The target is a NifU N-terminal domain-containing protein from Legionella, associated with FeS cluster assembly.

Target sequence: MIYNELVERCFFKPCHAGILDCSEPYTVHARAGYPGRSGHFDLYLQSDSGLIKKARFKAFGNPYLIAGLELLCEQVENSSLDGHPHFEHRELARRLDLPKNQQQLVFLIETGYLSAINHMKEKLGV

Starting nanobody, numbered sequentially along the chain: QVQLQESGGGLVQPGGSLRLSCAASGTISEDSAMGWYRQAPGKERELVASIRYNGRLYYAESVEGRFTISRDNVKNTLYLQMNSLKPEDTAMYYCRDYDRGSWGQGTQVTVSS

Predicted structure:
């Protein structure tokens, strides 16, 4: 399977792979997926003054999952928590050029994203 | 430009082992992202294992625990140690240097009695 240039860049040279220390202020964590299926991951968000300042992920999955999480993190960093980006599953699937048997990955990523956003809003009381 | 040459393929019985080598004709960075792909008859080429930027390893689920990717930066050579080989591992194996976009010509691995 030959990946497009975007998937290859994000998979081979991700800028947002890693974890955050959840004992730090305004730092949250969400987990999605199951081992041995379409993959699983942890997503971390840290906010400061209403902005999502850091987003990091740790994933177990194929290059599409890793690239999708990298792109998500690129999009949400430095965005406003109140106006955080809506998850655009069709656009993400198009950018990754997802095969038909991989389409479920966008829903998996969405699950983790919404969970992390909800955890952050609860922590901030918004 | 970097040219890549794979070697080490061959015919092996199920359960056997092979070690593939990928020699680069030019200098490669210690941080170069490289990987092994394979293409079985009638199937699309698939990523089998890689060393990504910052040294992070990846293995396809079908080979995890049986294959080991490694790199010798002094020799400019990428390796794939393949153990416990199965008939479904039969394929043409290709080396790729992601940073330069280079592919090798491939080395055939055939697992059969």
């Amino acid at each position: 399977m030959i990946y497009n240039e975007l998937v290859e860049r994000c998979f081979f040279k991700p800028c947002h792979a890693g974890i955050l220390d959840c004992s730090e202020p305004y730092t949250v964590h969400a987990r999605a997926g199951y081992p041995g299926r379409s993959g699983h991951f942890d997503l971390y968000l840290q906010s400061d003054s209403g902005l999502i300042k850091k987003a990091r992920f740790k994933a177990f999955g194929n290059p599409y999952l890793i690239a999708g999480l990298e792109l998500l993190c690129e999009q949400v960093e430095n965005s406003s928590l109140d106006g955080h980006p809506h998850f655009e599953h069709r656009e993400l699937a198009r950018r990754l050029d997802l095969p038909k048997n991989q389409q479920q990955l966008v829903f998996l990523i969405e699950t983790g994203y919404l969970s992390a956003i909800n955890h952050m809003k609860e922590k901030l009381g918004v | 430009q970097v040219q890549l040459q794979e070697s080490g393929g061959g015919l092996v019985q199920p359960g056997g082992s092979l070690r593939l080598s990928c020699a680069a004709s030019g200098t490669i960075s210690e941080d170069s992202a490289m990987g092994w792909y394979r293409q079985a008859p009638g199937k699309e080429r698939e990523l089998v294992a890689s060393i990504r930027y910052n040294g992070r390893l990846y293995y396809a689920e079908s080979v995890e625990g049986r294959f080991t990717i490694s790199r010798d930066n002094v020799k400019n050579t990428l390796y794939l140690q393949m153990n416990s080989l199965k008939p479904e591992d039969t394929a043409m194996y290709y080396c790729r240097d992601y940073d330069r976009g280079s592919w090798g010509q491939g080395t055939q691995v055939t697992v059969s009695s």

All structures and outcomes below come from a structural model and have not been verified by measurement.

## Candidate 1

Problem: How does the substitution Y98I, in the binder's CDR3, affect the starting design?

Solution: Predicted affinity is far lower. Tyr98 packs against target Glu8 and Phe12 and hydrogen-bonds to the backbone of target Arg9. Isoleucine has neither a ring nor a hydroxyl, which may be why the model finds no reliable binding arrangement. The starting design remains the current lead.

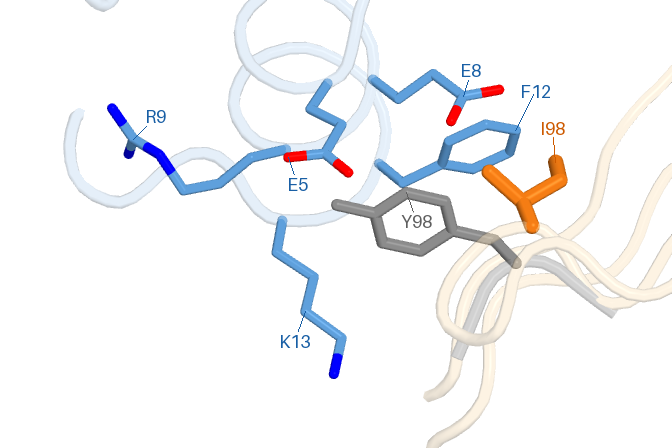
Y98I overlaid on the earlier pose near target Glu8, Arg9 and Phe12, with the old side chain gray, the new one orange and target residues blue. In every panel, a dashed line is a polar contact in that particular model; a bond that most other predictions lack is treated as absent in the text.

## Candidate 2

Problem: What do Y53W, Y58V, R96H and Y98M do together?

Solution: The candidate comes out far behind in the prediction, and its placement is uncertain. In the current lead, CDR2's Tyr53 pairs backbones with target Phe12, framework-adjacent Tyr58 rests on target Phe11 and Pro63, and CDR3's Arg96 forms a salt bridge with target Glu8. All three change alongside Tyr98, so none can be singled out.

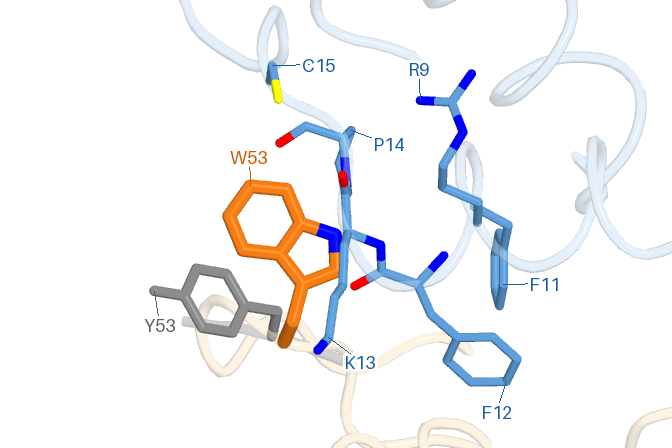
Y53W overlaid on the earlier pose near target Phe12, Lys13 and Pro14.

## Candidate 3

Problem: What happens when R96N and D99N neutralize two CDR3 charges?

Solution: This is expected to be a much weaker binder. Arg96 pairs with target Glu8, and Asp99 with target Lys13. Asparagine cannot form either salt bridge, plausibly explaining why no dependable complex emerges, though the two losses cannot be weighed separately.

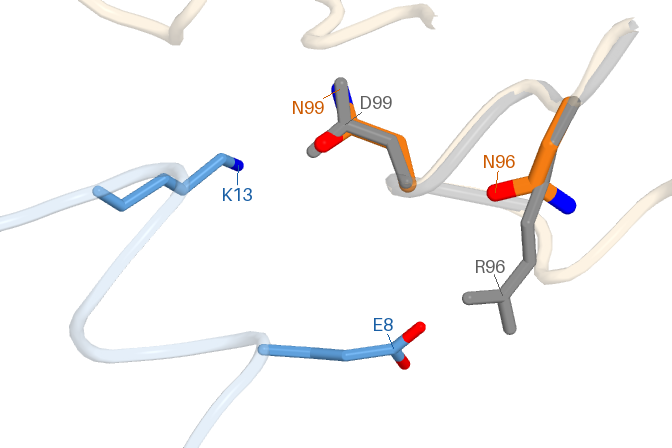
R96N and D99N overlaid on the earlier pose beside target Glu8 and Lys13.

## Candidate 4

Problem: How does the combination R52P, Y58L, Y98K and D99Q fare?

Solution: It is predicted to bind far more weakly, with no settled pose. CDR2's Arg52 lies against target Phe11 and Phe12 and donates a hydrogen bond to the former's backbone, which proline cannot do. Two contacting tyrosines and Asp99's charge also go, leaving several possible causes.

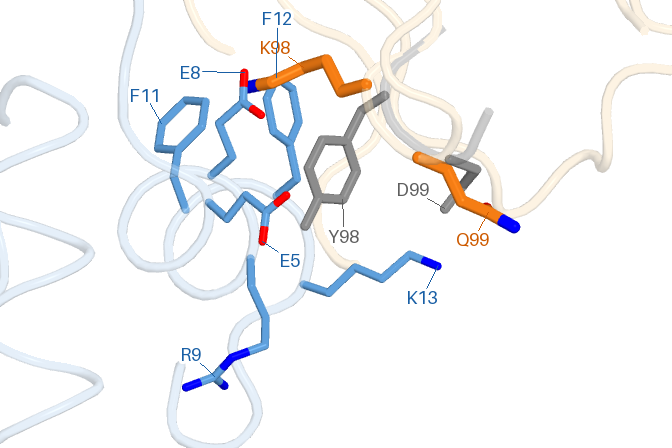
Y98K and D99Q overlaid on the earlier pose near target Glu8, Phe12 and Lys13.

## Candidate 5

Problem: What follows from R52N and R56E, both in CDR2?

Solution: The pair is expected to enhance affinity greatly and becomes the current lead. Asn52 keeps only the packing on target Phe12, Glu56 grazes target Ala17 where arginine had no stable partner, and the binder's Tyr58 now reaches target Asn62. These contacts hardly explain so large a gain. Removing positive charge near target Lys13 and Lys58 may help.

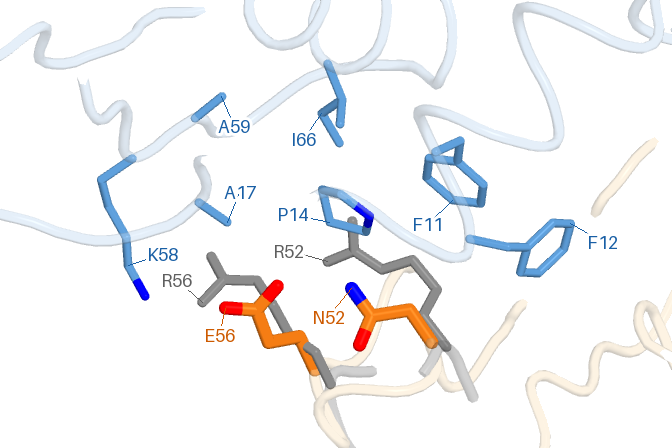
R52N and R56E near target Phe11, Phe12, Ala17 and Lys58.

## Candidate 6

Problem: What does M34I do in CDR1?

Solution: Predicted affinity is about the same. Both hydrophobic side chains only brush target Phe12, suggesting a marginal role at the interface. The binder's Tyr58 loses its contact with target Asn62 at no evident cost. The substitution is not kept.

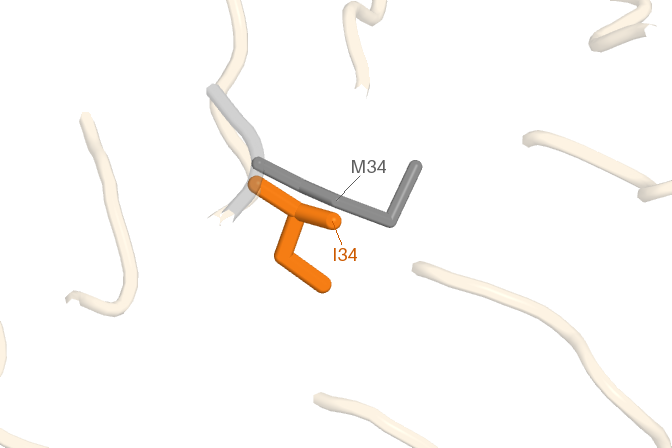
M34I, with no target residue close enough to draw.

## Candidate 7

Problem: How does CDR2 respond to S50A, N54H, E56G and Y58F?

Solution: The set is expected to reduce affinity sharply, and the model cannot place the binder reliably. Ser50, against target Phe12, and Tyr58, against target Phe11, each lose a hydroxyl. Asn54 and Glu56 only skim the target, but replacing them could alter the loop's shape. The cause remains unresolved.

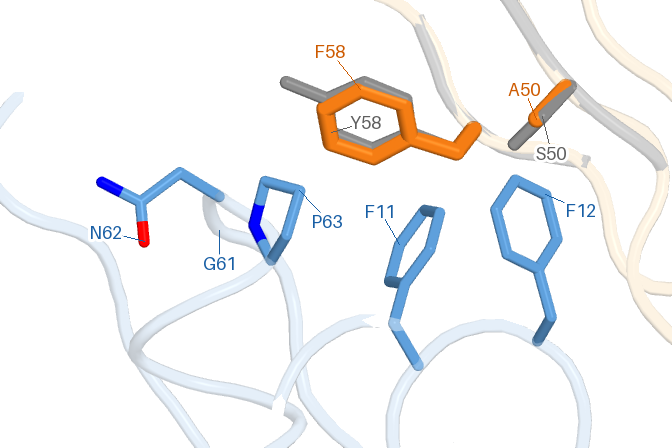
Y58F and S50A overlaid on the earlier pose near target Phe11, Phe12 and Pro63.

## Candidate 8

Problem: What is the effect of A33P in CDR1?

Solution: It comes out ahead in the prediction and joins the current lead. Ala33 packs on target Phe12, whereas Pro33 also reaches target Lys13. Its ring probably adds nonpolar contact while stiffening the loop. The gain comes even though the binder's Tyr58 lets go of target Asn62.

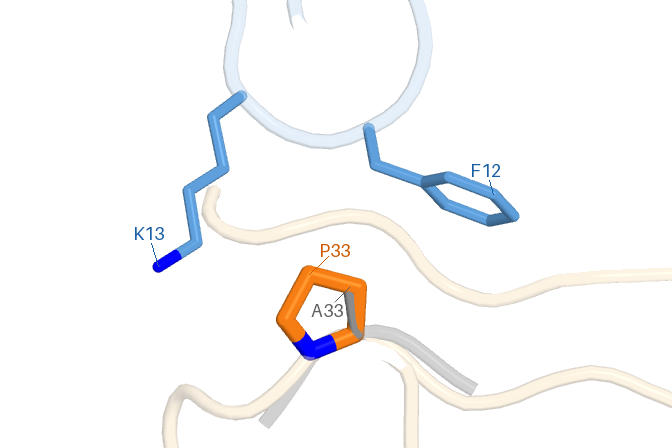
A33P beside target Phe12 and Lys13.

## Candidate 9

Problem: Where do S50D, Y53M, Y58F and Y98N leave the design?

Solution: Predicted affinity is much lower, and the pose is doubtful. Asp50 would put a charge against target Phe12, which is likely to be costly. Asparagine also lacks the broad surface that Tyr98 now spreads across target Glu8, Phe12 and Lys13. The substitutions at 53 and 58 may contribute too.

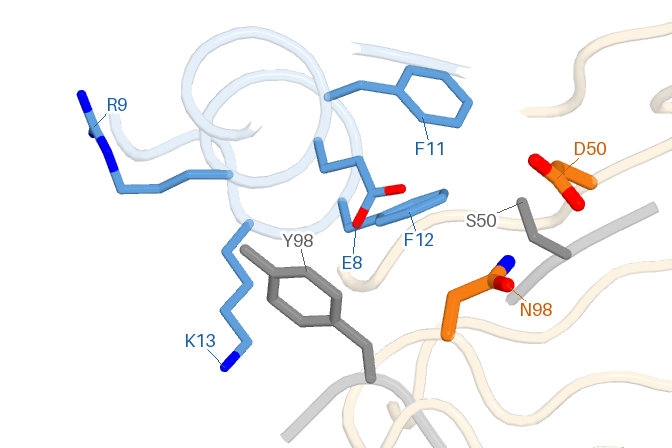
Y98N and S50D near target Glu8, Phe11, Phe12 and Lys13.

## Candidate 10

Problem: What results from E30S, N52F, Y53S and Y98V?

Solution: The candidate falls far behind in the prediction, without a trustworthy pose. CDR1's Glu30 has no lasting target contact, but Asn52 and Tyr53 both adjoin target Phe12, where phenylalanine at 52 might crowd. Val98 is the likeliest cause, since the similar isoleucine is poorly tolerated on its own.

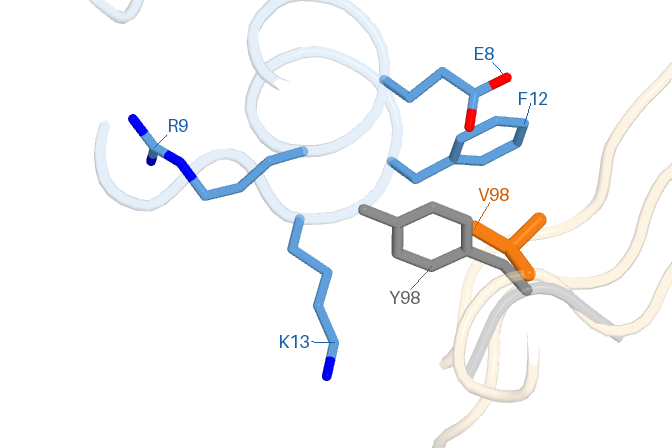
Y98V near target Glu8, Arg9, Phe12 and Lys13.

## Candidate 11

Problem: What do S32A, Y53S, Y58N and R100T bring?

Solution: This candidate is predicted to bind more tightly, and all four substitutions enter the current lead. Ser53 keeps the backbone pairing with target Phe12 and adds another hydrogen bond to that backbone. Asn58 stays on target Phe11 and trades packing on target Pro63 for a hydrogen bond to the backbone of target Gly61. The binder's Ser50 also reaches target Phe11.

Positions 32 and 100 have no steady contacts before or after. Short polar side chains meeting exposed backbone are thus a plausible explanation, though no substitution is isolated.

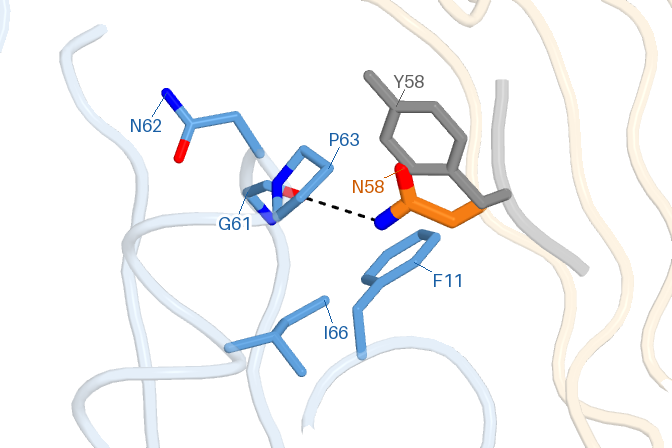
Y58N near target Phe11, Gly61 and Pro63.

## Candidate 12

Problem: What does E30S do by itself?

Solution: Predicted affinity is essentially unchanged, and Glu30 stays. Neither side chain engages the target consistently, so this substitution is unlikely to explain the outcome of candidate 10.

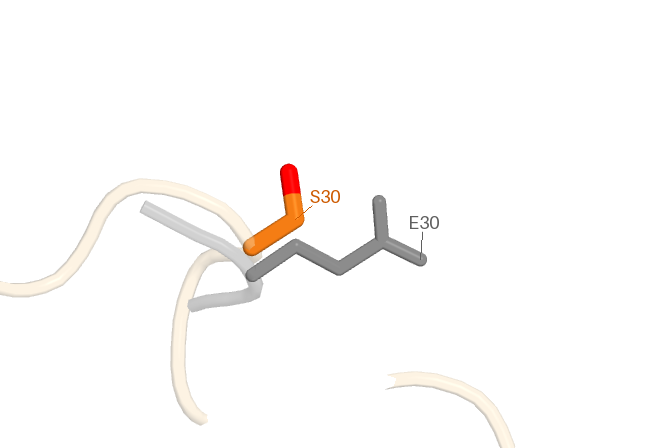
E30S, with no target residue near enough to show.

## Candidate 13

Problem: How do M34W, S53V, N54M and Y98Q compare with the current lead?

Solution: They are expected to make a far weaker binder. Val53 retains its backbone pairing but loses the extra hydrogen bond to target Phe12. Met54 gives up Asn54's hydrogen bond to the backbone of target Pro14 and merely grazes target Ala17. Of Tyr98's contacts, Gln98 keeps only target Phe12, while Trp34 remains peripheral. The combined losses probably account for the drop.

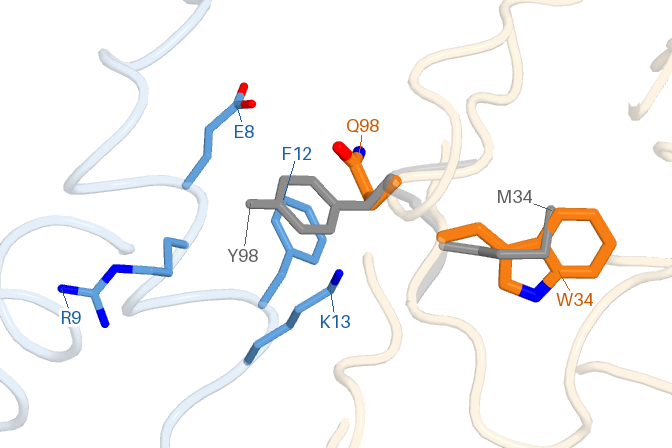
Y98Q and M34W with target Glu8, Arg9, Phe12 and Lys13.

## Candidate 14

Problem: What about Y98L alone?

Solution: It is predicted to bind much more weakly, with no clear docking position. Like isoleucine, leucine is hydrophobic but cannot copy tyrosine's flat ring or its hydrogen bond to the backbone of target Arg9. Hydrophobicity alone appears insufficient.

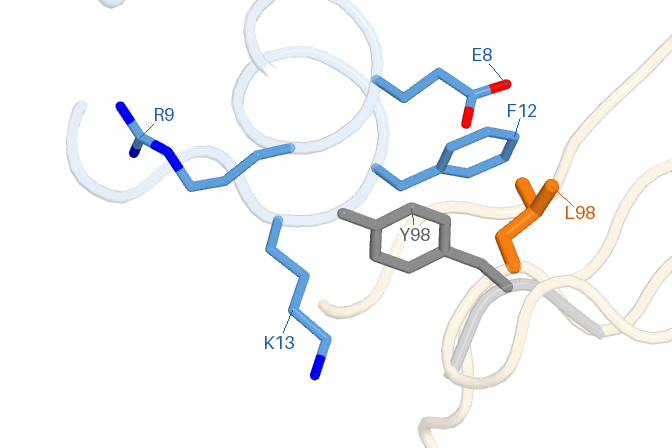
Y98L overlaid on the earlier pose near target Glu8, Arg9 and Phe12.

## Candidate 15

Problem: What is the outcome of P33R, S50T, R96K and D99S?

Solution: They are expected to reduce affinity greatly, leaving the pose uncertain. Arg33 brings bulk and positive charge toward target Lys13 just as Ser99 removes that residue's salt-bridge partner. Thr50 adds a methyl beside the target's phenylalanines, and Lys96 keeps the charge facing target Glu8 but changes its geometry. Any of these could matter.

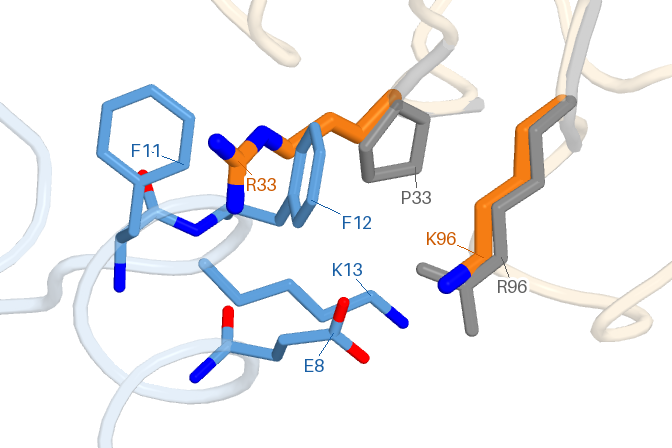
R96K and P33R overlaid on the earlier pose near target Glu8, Phe12 and Lys13.

## Candidate 16

Problem: How does the design fare with N52R, E56D, Y98N and D99S?

Solution: Predicted affinity is far lower, and no reliable complex forms. Arginine replaces the compact Asn52 against target Phe12 and Pro14, and the peripheral acid at 56 shortens. Losing Tyr98's ring and Asp99's salt bridge together may suffice to explain the result.

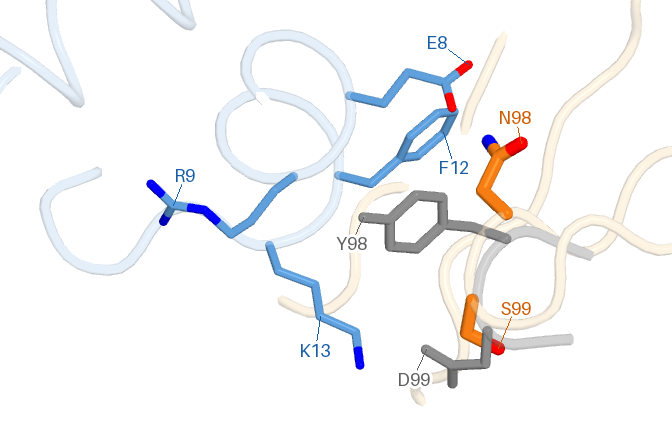
Y98N and D99S overlaid on the earlier pose near target Arg9, Phe12 and Lys13.

## Candidate 17

Problem: What do P33N, N54F, Y98W and D99G produce?

Solution: The candidate comes out far behind in the prediction, with no convincing placement. Tryptophan keeps position 98 aromatic but is larger and lacks the hydroxyl. Pro33's ring, Asn54's polar amide and Asp99's charge disappear too, so tryptophan cannot be judged separately.

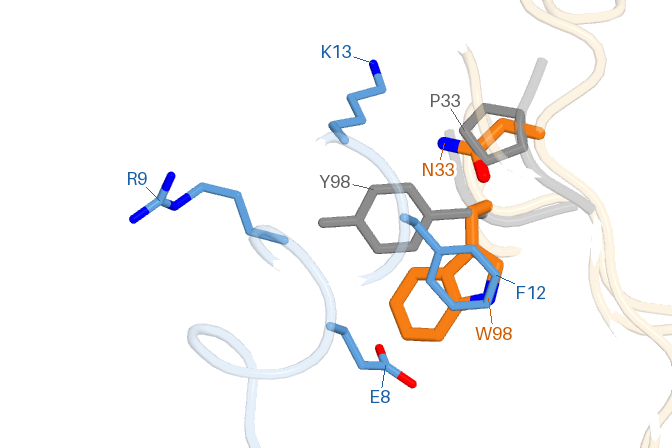
Y98W and P33N overlaid on the earlier pose near target Glu8, Phe12 and Lys13.

## What the predictions favor

Candidate 11 is the best overall, carrying S32A, A33P, R52N, Y53S, R56E, Y58N and R100T. Its interface is modelled with confidence, and its predicted affinity is far higher than the starting design's.

Final sequence: QVQLQESGGGLVQPGGSLRLSCAASGTISEDAPMGWYRQAPGKERELVASINSNGELNYAESVEGRFTISRDNVKNTLYLQMNSLKPEDTAMYYCRDYDTGSWGQGTQVTVSS

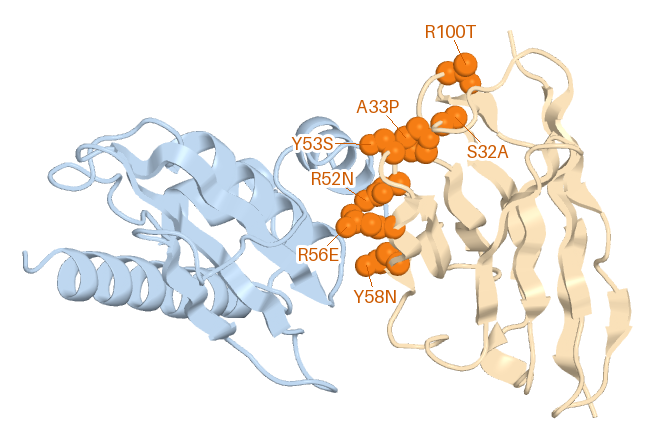
The final complex, with the target pale blue, the binder pale orange and side chains differing from the start as orange spheres.

The predictions favor a binder that surrounds target Phe11 and Phe12. Binder Tyr98 has the clearest support, combining aromatic packing with a backbone hydrogen bond to the target. Flanking it, Arg96 and Asp99 complement target Glu8 and Lys13, although neither is tested alone. Pro33 supplies compact nonpolar contact, while framework Leu47 covers target Phe11 and Arg45 pairs backbones with target Met1.

In CDR2, the predictions favor small polar residues: Ser50 and Asn52 for close packing, and Ser53, Asn54 and Asn58 for hydrogen bonds to the target backbone. They disfavor aliphatic replacements for Tyr98 and, less certainly, removing the CDR3 salt bridges, placing charge or bulk at 33 and 50, or keeping both arginines at 52 and 56.